Minibinder design against an archaeal J domain-containing protein

The target is a J domain-containing protein from an archaeon, possibly one domain of it: MEQNIEVNGNKIFLKISPYSARLSIATYKRKAIDALAKIGIEQRYIDIQFGGGSGFRENSWAEMSWIVNGQEHKYRCDSQTKDVDNVAAIAQVIAQDSKAVRRGLKSFGQVMNQFRLDAPGTTPHQKTAREIIGVESYVNDMAYITFQYKQRAKELHPDSQNGDKEAMQKLNEALAELHKELNGDL

The starting design is a 67-residue minibinder: NKKIKLYIILNKIYIIIMEYLVDKLLDYLFKKLGDGDDDQDKAYNIVLKVAFIMDKKFEKFLKKVLS

In silico complex, binder last:
């Protein structure tokens, strides 16, 4: 199913789909990288990160960053419940702006100023529940998630040499969040 | 747990192989369909359909092996 959404003032067609995260993310990442390359931004200066789950409501996100003339630019999308859809939104917005630049409808500077990090102290990305536990964004198997949680908990337990009470609390909160997302129980 | 370890291994192998496939399919389709924006958009859409099918088949395979 397709729908129009608005991201940073841009309308895009987004496929709301049973697409798996594995290869669809790779394809959308390639599309986003290709789009910036067509307007002169080299791949070595482009980074795309994503996190969060799929399925129910979760703080899923995607974030693309690149460097032009020593200045960092960033585009983050967290409006979708699935990580693949957030990556897709970024790819489609960037592709639209790339086309607009190449067709003379927008200037390169106009598009770059949209995404430029102007202020010191830009807030760092917060880790998702899956990132905290240490599983990939496409993982929906609660047994696998619980297994990884237990491994992390052994490392972070307050009684261990490298114990970290705050990190352990965040780990517990992450597991509870994923349990709610994947089981649908409240 | 033996099944969880197998799940991890199979996913890693699948991801490595299929990311390579995505890149090769796109390179092939760009050559075959042309270098225009509409041609490349068609190529991305074709590969997205392939990725959907392959991921669904892989999920069915995992359920059989890990059942």
């Amino acid at each position: 199913m397709e729908q129009n959404i608005e991201v940073n003032g841009n309308k895009i067609f987004l496929k709301i789909s049973p697409y798996s995260a594995r290869l669809s993310i790779a394809t959308y990442k390639r599309k986003a990288i290709d789009a910036l390359a067509k307007i002169g931004i080299e791949q070595r200066y482009i980074d795309i990160q994503f996190g969060g789950g799929s399925g129910f409501r979760e703080n899923s996100w995607a974030e693309m960053s690149w460097i032009v003339n020593g200045q960092e630019h960033k585009y983050r999308c967290d409006s979708q419940t699935k990580d693949v859809d957030n990556v897709a939104a970024i790819a489609q917005v960037i592709a639209q702006d790339s086309k607009a630049v190449r067709r003379g409808l927008k200037s390169f500077g106009q598009v770059m100023n949209q995404f430029r990090l102007d202020a010191p102290g830009t807030t760092p990305h917060q880790k998702t529940a899956r990132e905290i536990i240490g599983v990939e964004s496409y993982v929906n198997d609660m047994a696998y998630i619980t297994f990884q949680y237990k491994q992390r908990a052994k490392e972070l337990h307050p009684d261990s040499q490298n114990g970290d009470k705050e990190a352990m609390q965040k780990l517990n909160e992450a597991l509870a969040e994923l349990h709610k997302e994947l089981n649908g129980d409240l | 747990n033996k099944k969880i370890k197998l799940y991890i291994i199979l996913n890693k192998i699948y991801i490595i192989i299929m990311e390579y496939l995505v890149d090769k399919l796109l390179d092939y389709l760009f050559k075959k369909l042309g270098d225009g924006d509409d041609d490349q958009d068609k190529a991305y859409n074709i590969v997205l359909k392939v990725a959907f099918i392959m991921d669904k088949k892989f999920e069915k395979f995992l359920k059989k092996v890990l059942s």

The binder lays two helices across the target's Y19 to K38 region, a loop leading into a helix. Its nonpolar side chains gather around target L23 and T27, while its acidic ones meet target R22, R30, K38, K99, R102 and R103. Each round mutates the parent sequence, meaning the best design so far, and is compared with it. All structures and binding outcomes here are computational estimates, and none has been measured.

Round 1. V22S/D55T leaves predicted binding about level, and the parent sequence stays. Binder V22 rests on target L23 and T27, whereas serine only grazes T27. Threonine gives up D55's hydrogen bond to the target L23 backbone. The pose shifts and binder K49 reaches target Y19, which may offset the losses.

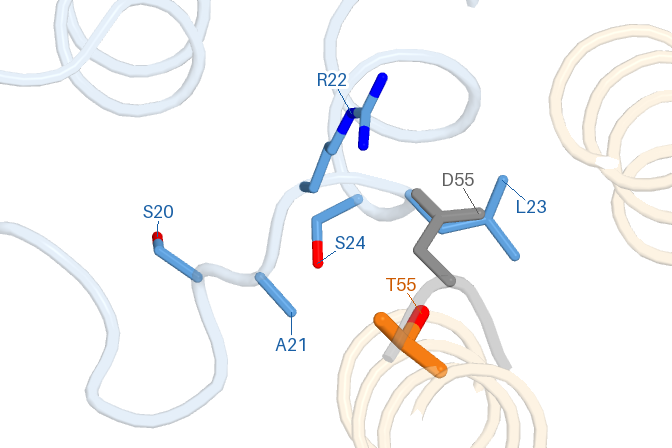
D55T beside target S20 to S24, with the old side chain gray, the new one orange and target residues blue. These views use one predicted model apiece and draw its polar contacts as dashes; the text counts only contacts that most of the models share.

Round 2. F30Y/L62M comes out behind in the prediction and is dropped. Binder F30 only brushes target R30 and D34, and tyrosine's hydroxyl adds a hydrogen bond to D34. Position 62 has no lasting target contact either way. The contacts do not explain the decline.

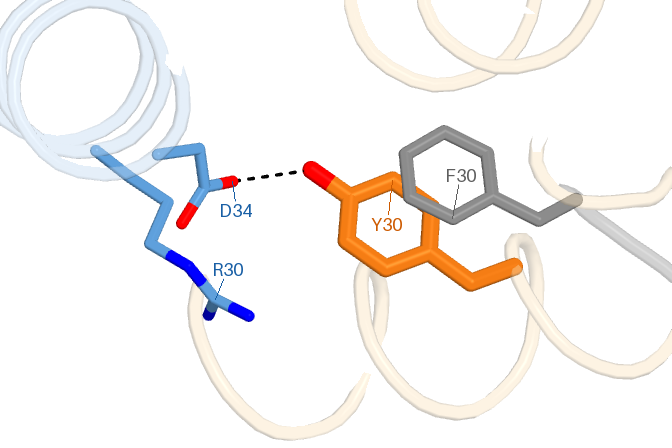
F30Y with target R30 and D34.

Round 3. N11G/D41E/L48M/D55L is far less likely to bind, by the model, and is discarded. No reliable pose emerges. In the parent, binder N11 hydrogen-bonds to target R22, D41 pairs with K99, L48 lies against S24, T27 and Y28, and D55 bonds to the L23 backbone. Glycine and leucine cannot make those side-chain hydrogen bonds, but no mutation can be singled out.

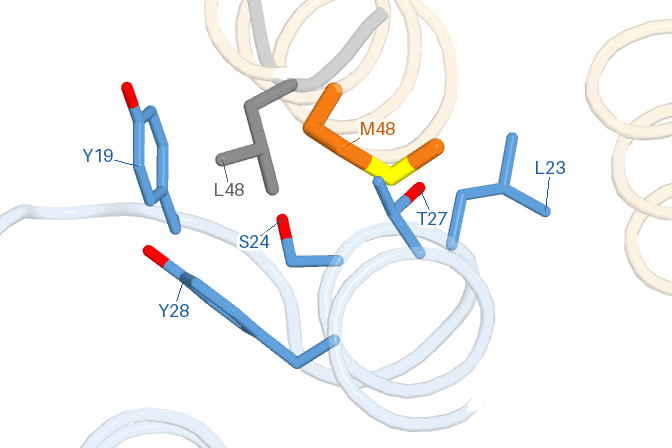
L48M, overlaid on the parent pose, near target S24, T27 and Y28.

Round 4. F30M/D41K/L48V/D55S is predicted to bind much worse, has no dependable pose and is rejected. Lysine at binder 41 would face target K99 with a like charge, and valine at 48 would reach less far toward target Y28. Either could contribute, as could the changes at 30 and 55.

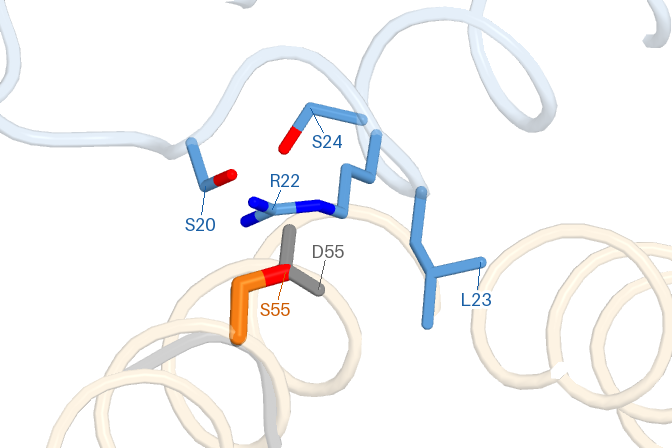
D55S, overlaid on the parent pose, near target S20, R22, L23 and S24.

Round 5. M18R/V22H is expected to hurt badly and is not kept. Both original side chains cover target L23, and the variant finds no convincing placement. Putting charged and polar groups together on this hydrophobic patch is a plausible cause.

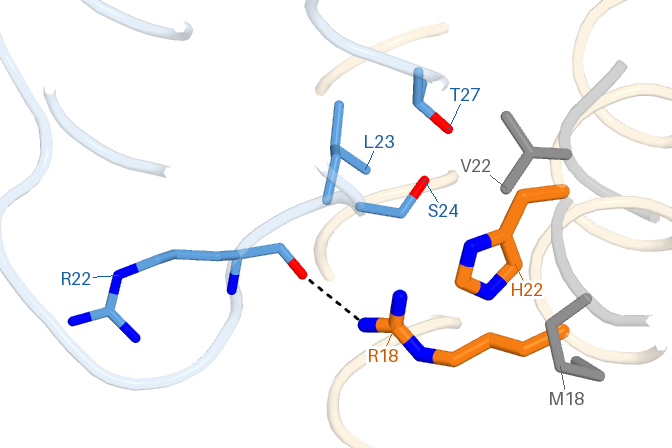
M18R/V22H with target R22, L23, S24 and T27.

Round 6. V22L is computed to be favorable and becomes the parent sequence. Valine touches target L23 and T27, while leucine concentrates on L23. With no new partner to explain the gain, the longer nonpolar side chain may simply fit against L23 better.

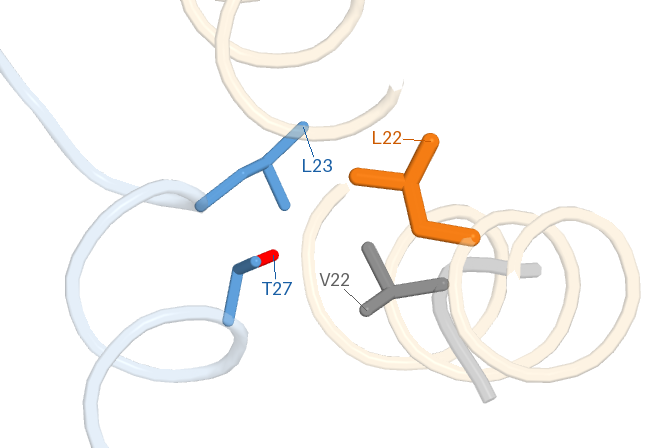
V22L with target L23 and T27.

Round 7. A51G/D55E comes out ahead in the prediction, and both mutations carry forward. Glycine loses most of alanine's contact with target L23. Glutamate keeps the contacts aspartate makes in the parent, lying along target A21 to L23 and hydrogen-bonding to the R22 and L23 backbone. The pose shifts, and binder I15 replaces Y14 against target L23. Better seating may be the reason, but the two mutations are not separated here.

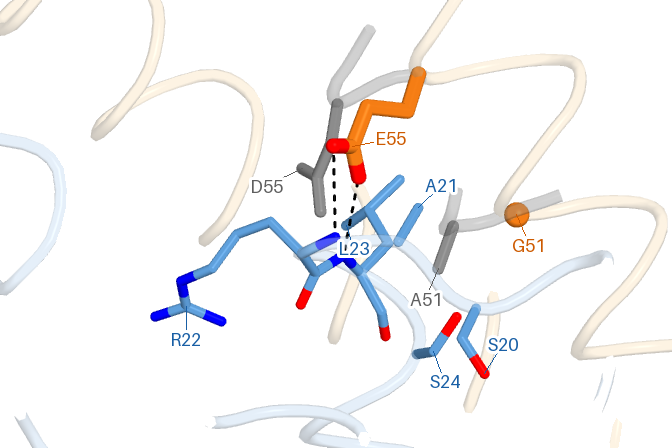
A51G/D55E beside target S20 to S24.

Round 8. L22Q/D23M/D37S/F52R falls far behind in the prediction, in a different pose, and is dropped. Binder D23 loses its salt bridge to target R30, and D37 loses those to K38, R102 and R103. Binder R52 leaves target Y19 and sits near the like charge of R22. Binder Q22 gains hydrogen bonds, including one to target T27, but these apparently cannot make up for the poorer charge match.

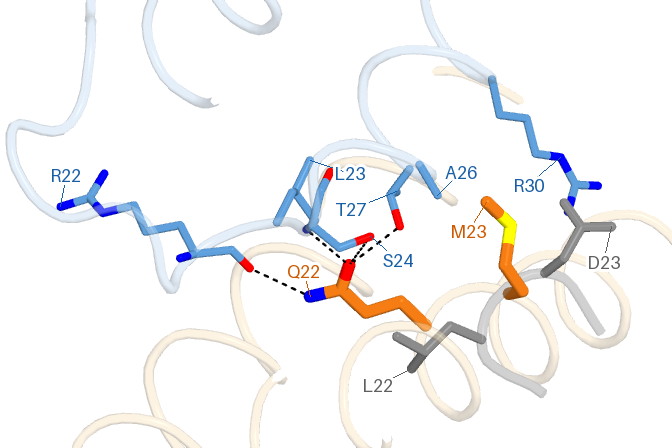
L22Q/D23M with target L23, A26, T27 and R30.

Round 9. L26F/F52Y is predicted to bind far worse and is set aside, with no trustworthy pose. In the parent, binder L26 leans on target R30 and F52 on target Y19. Both replacements are larger, so crowding is possible at either site.

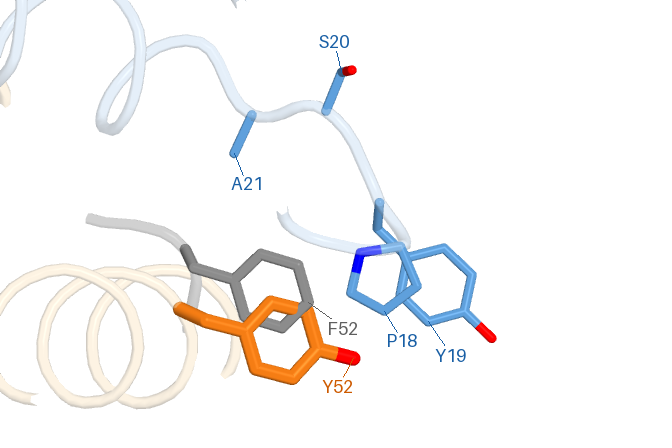
F52Y beside target P18 to A21.

Round 10. N1R/I15M/Q40R/L48Q is computed to be strongly unfavorable, so the parent sequence stands. Binder position 1 stays off the target, and M15 keeps isoleucine's partners. Binder R40 gains a salt bridge to target D34 but replaces a hydrogen bond to K38 with a like-charge approach. Binder Q48 hydrogen-bonds to target S24 but loses leucine's packing on T27. Repulsion and lost nonpolar contact are the likeliest costs.

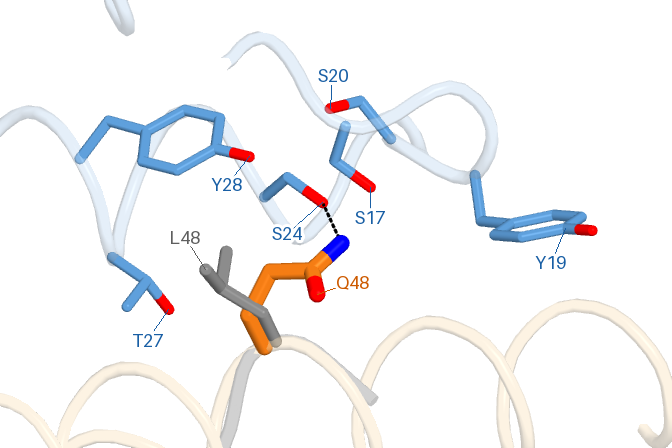
L48Q with target Y19, S24, T27 and Y28.

Round 11. E19Y/F30L makes binding much less likely, by the model, and is rejected. No credible pose is found. Binder E19 sits against target A26, where a ring may be hard to accommodate. F30 hardly meets the target, so any effect of leucine there could be on the binder's own packing.

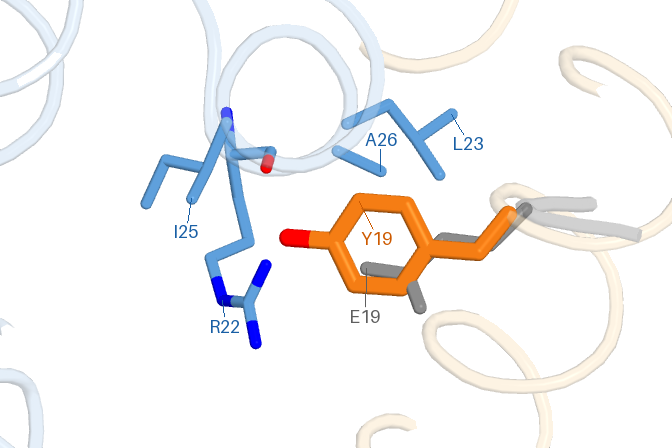
E19Y, overlaid on the parent pose, near target R22, L23 and A26.

Round 12. Y44W is expected to hurt and is not adopted. Binder Y44 lies on target K31 and hydrogen-bonds to D34. Tryptophan spreads over target T27, R30, K31 and D34, and new polar contacts appear elsewhere, but the bond to D34 is gone. This suggests the tyrosine hydroxyl is worth more than a broader ring.

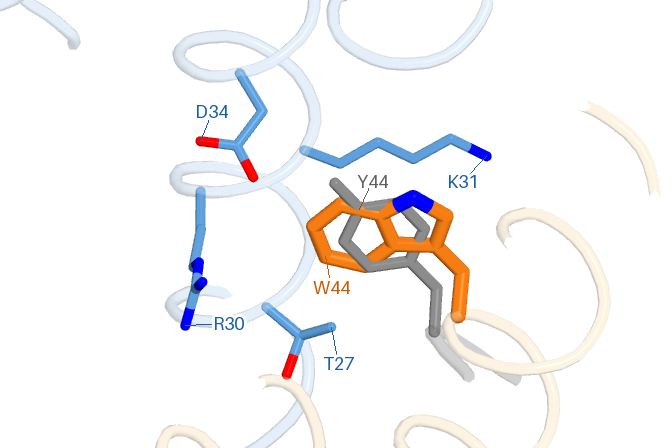
Y44W with target T27, R30, K31 and D34.

Round 13. K12Y makes little difference to the prediction, and the parent sequence is retained. Lysine only skims target Y144 and tyrosine holds no persistent contact, as fits a position at the edge of the interface.

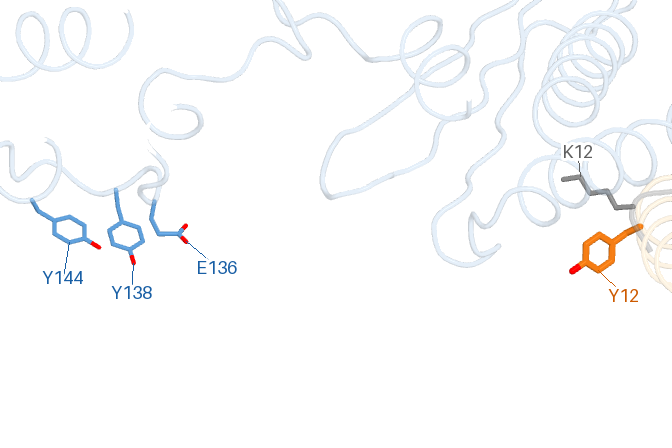
K12Y near target E136, Y138 and Y144.

Round 14. I4W/K12Y/L26I/F52N is predicted to bind better, and all of it enters the parent sequence. Binder W4 and Y12 make no stable target contact, and I26 rests on target R30 as leucine does. Binder N52 keeps phenylalanine's contact with target Y19 and adds hydrogen bonds to the A21 backbone and S24, although binder E55 stops packing against target L23. A small amide suits this loop's exposed polar groups, making F52N the likeliest contributor, but it is not tested alone.

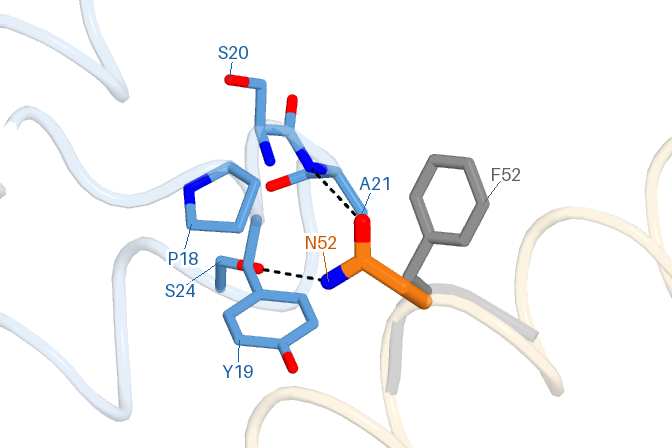
F52N with target Y19, A21 and S24.

Round 15. E55D is computed to be unfavorable, so glutamate stays. The shorter aspartate keeps the hydrogen bond to the target R22 backbone but loses the one to L23. Binder L48, K49 and N52 also come away from target Y19. In this parent, the extra length seems to let the helix sit well against the loop.

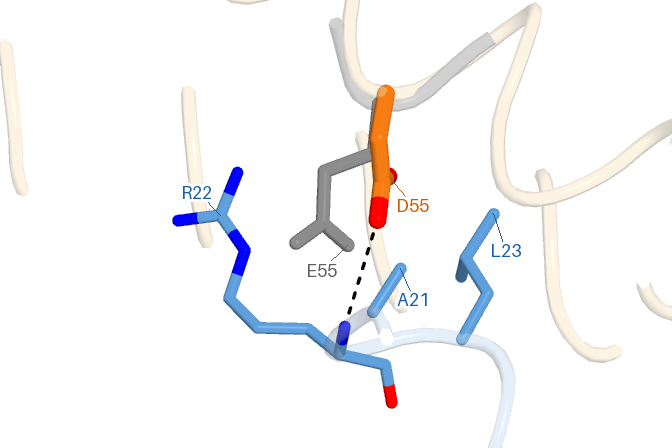
E55D with target A21, R22 and L23.

Round 16. E55Q comes out about even in the prediction and does not displace the parent sequence. Glutamine lies against target A21 and L23 without glutamate's backbone hydrogen bonds. Read with round 15, this suggests that reach matters more here than charge or those bonds.

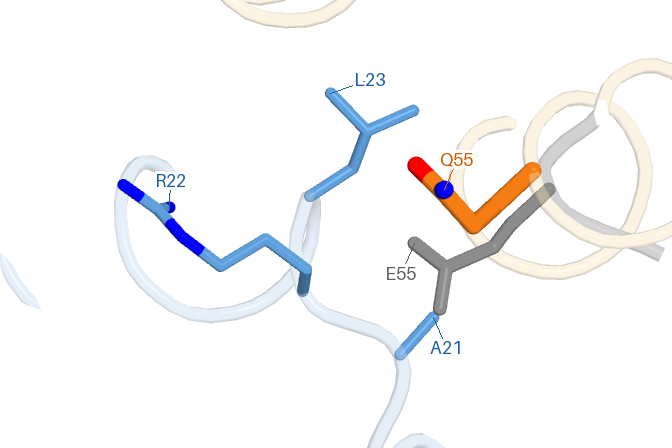
E55Q with target A21, R22 and L23.

Round 17. E19L/I26D is far less likely to bind, by the model, and is discarded without a reliable pose. Leucine cannot keep the salt bridge that binder E19 now makes with target R22. Aspartate at binder 26 might seem to suit target R30, but it removes nonpolar packing and adds charge beside binder D23 and D27. Either mutation could be responsible.

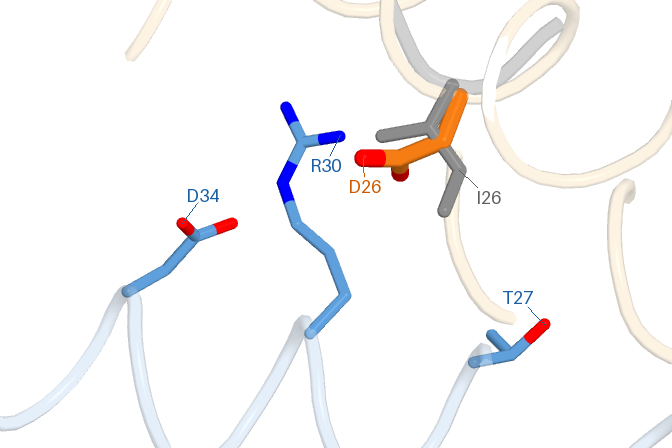
I26D, overlaid on the parent pose, near target T27, R30 and D34.

Round 18. L22R is expected to hurt severely and is rejected, again with no dependable pose. It replaces a leucine resting on target L23 with a long cation near target R22 and R30. Burying that charge on a nonpolar patch in positive surroundings is the probable cost.

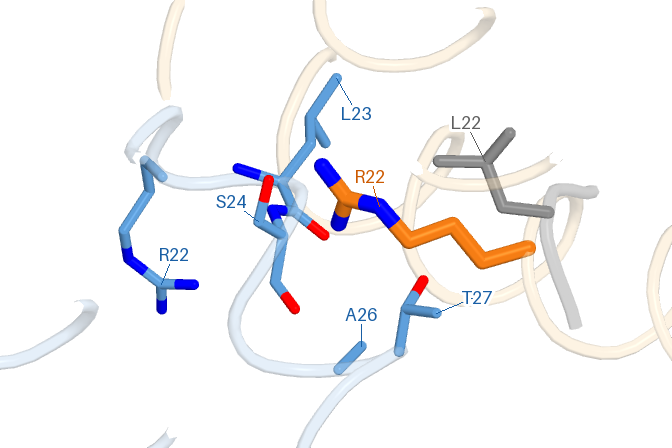
L22R, overlaid on the parent pose, near target R22, L23 and T27.

The best design is the round 14 sequence, carrying I4W/K12Y/V22L/L26I/A51G/F52N/D55E. It is predicted to bind far better than the start, with a confidently modelled interface.

Final sequence: NKKWKLYIILNYIYIIIMEYLLDKLIDYLFKKLGDGDDDQDKAYNIVLKVGNIMEKKFEKFLKKVLS

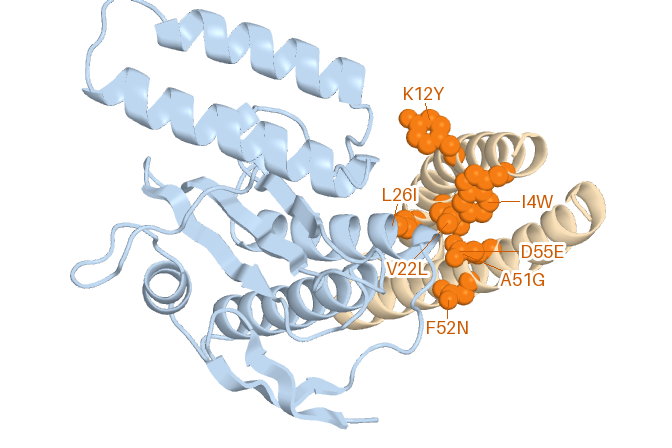
The final complex, with the target pale blue, the binder pale orange and side chains that differ from the start as orange spheres.

The predictions favor a nonpolar center with acidic and hydrogen-bonding groups around it. Binder Y14, M18 and L22 cover target L23, V47 and L48 meet T27, and I26 leans on R30. Leucine is the best residue tried at binder 22, where serine is tolerated alongside D55T but arginine is strongly disfavored.

Around that center, the favored design pairs binder E19 with target R22, D23 and D27 with R30, D41 with K99, and D37 with K38, R102 and R103. At the target loop, the predictions favor a small amide at binder 52 and the length of glutamate or glutamine at 55. At binder 44 they prefer tyrosine, which bonds to target D34, over tryptophan.

The predictions argue against placing positive charge near the target's arginines and lysines, or large polar groups over its L23. Every variant that replaces binder E19, F30, D41 or L48 also fares worse in the model, though always with other mutations, so keeping those residues is a precaution.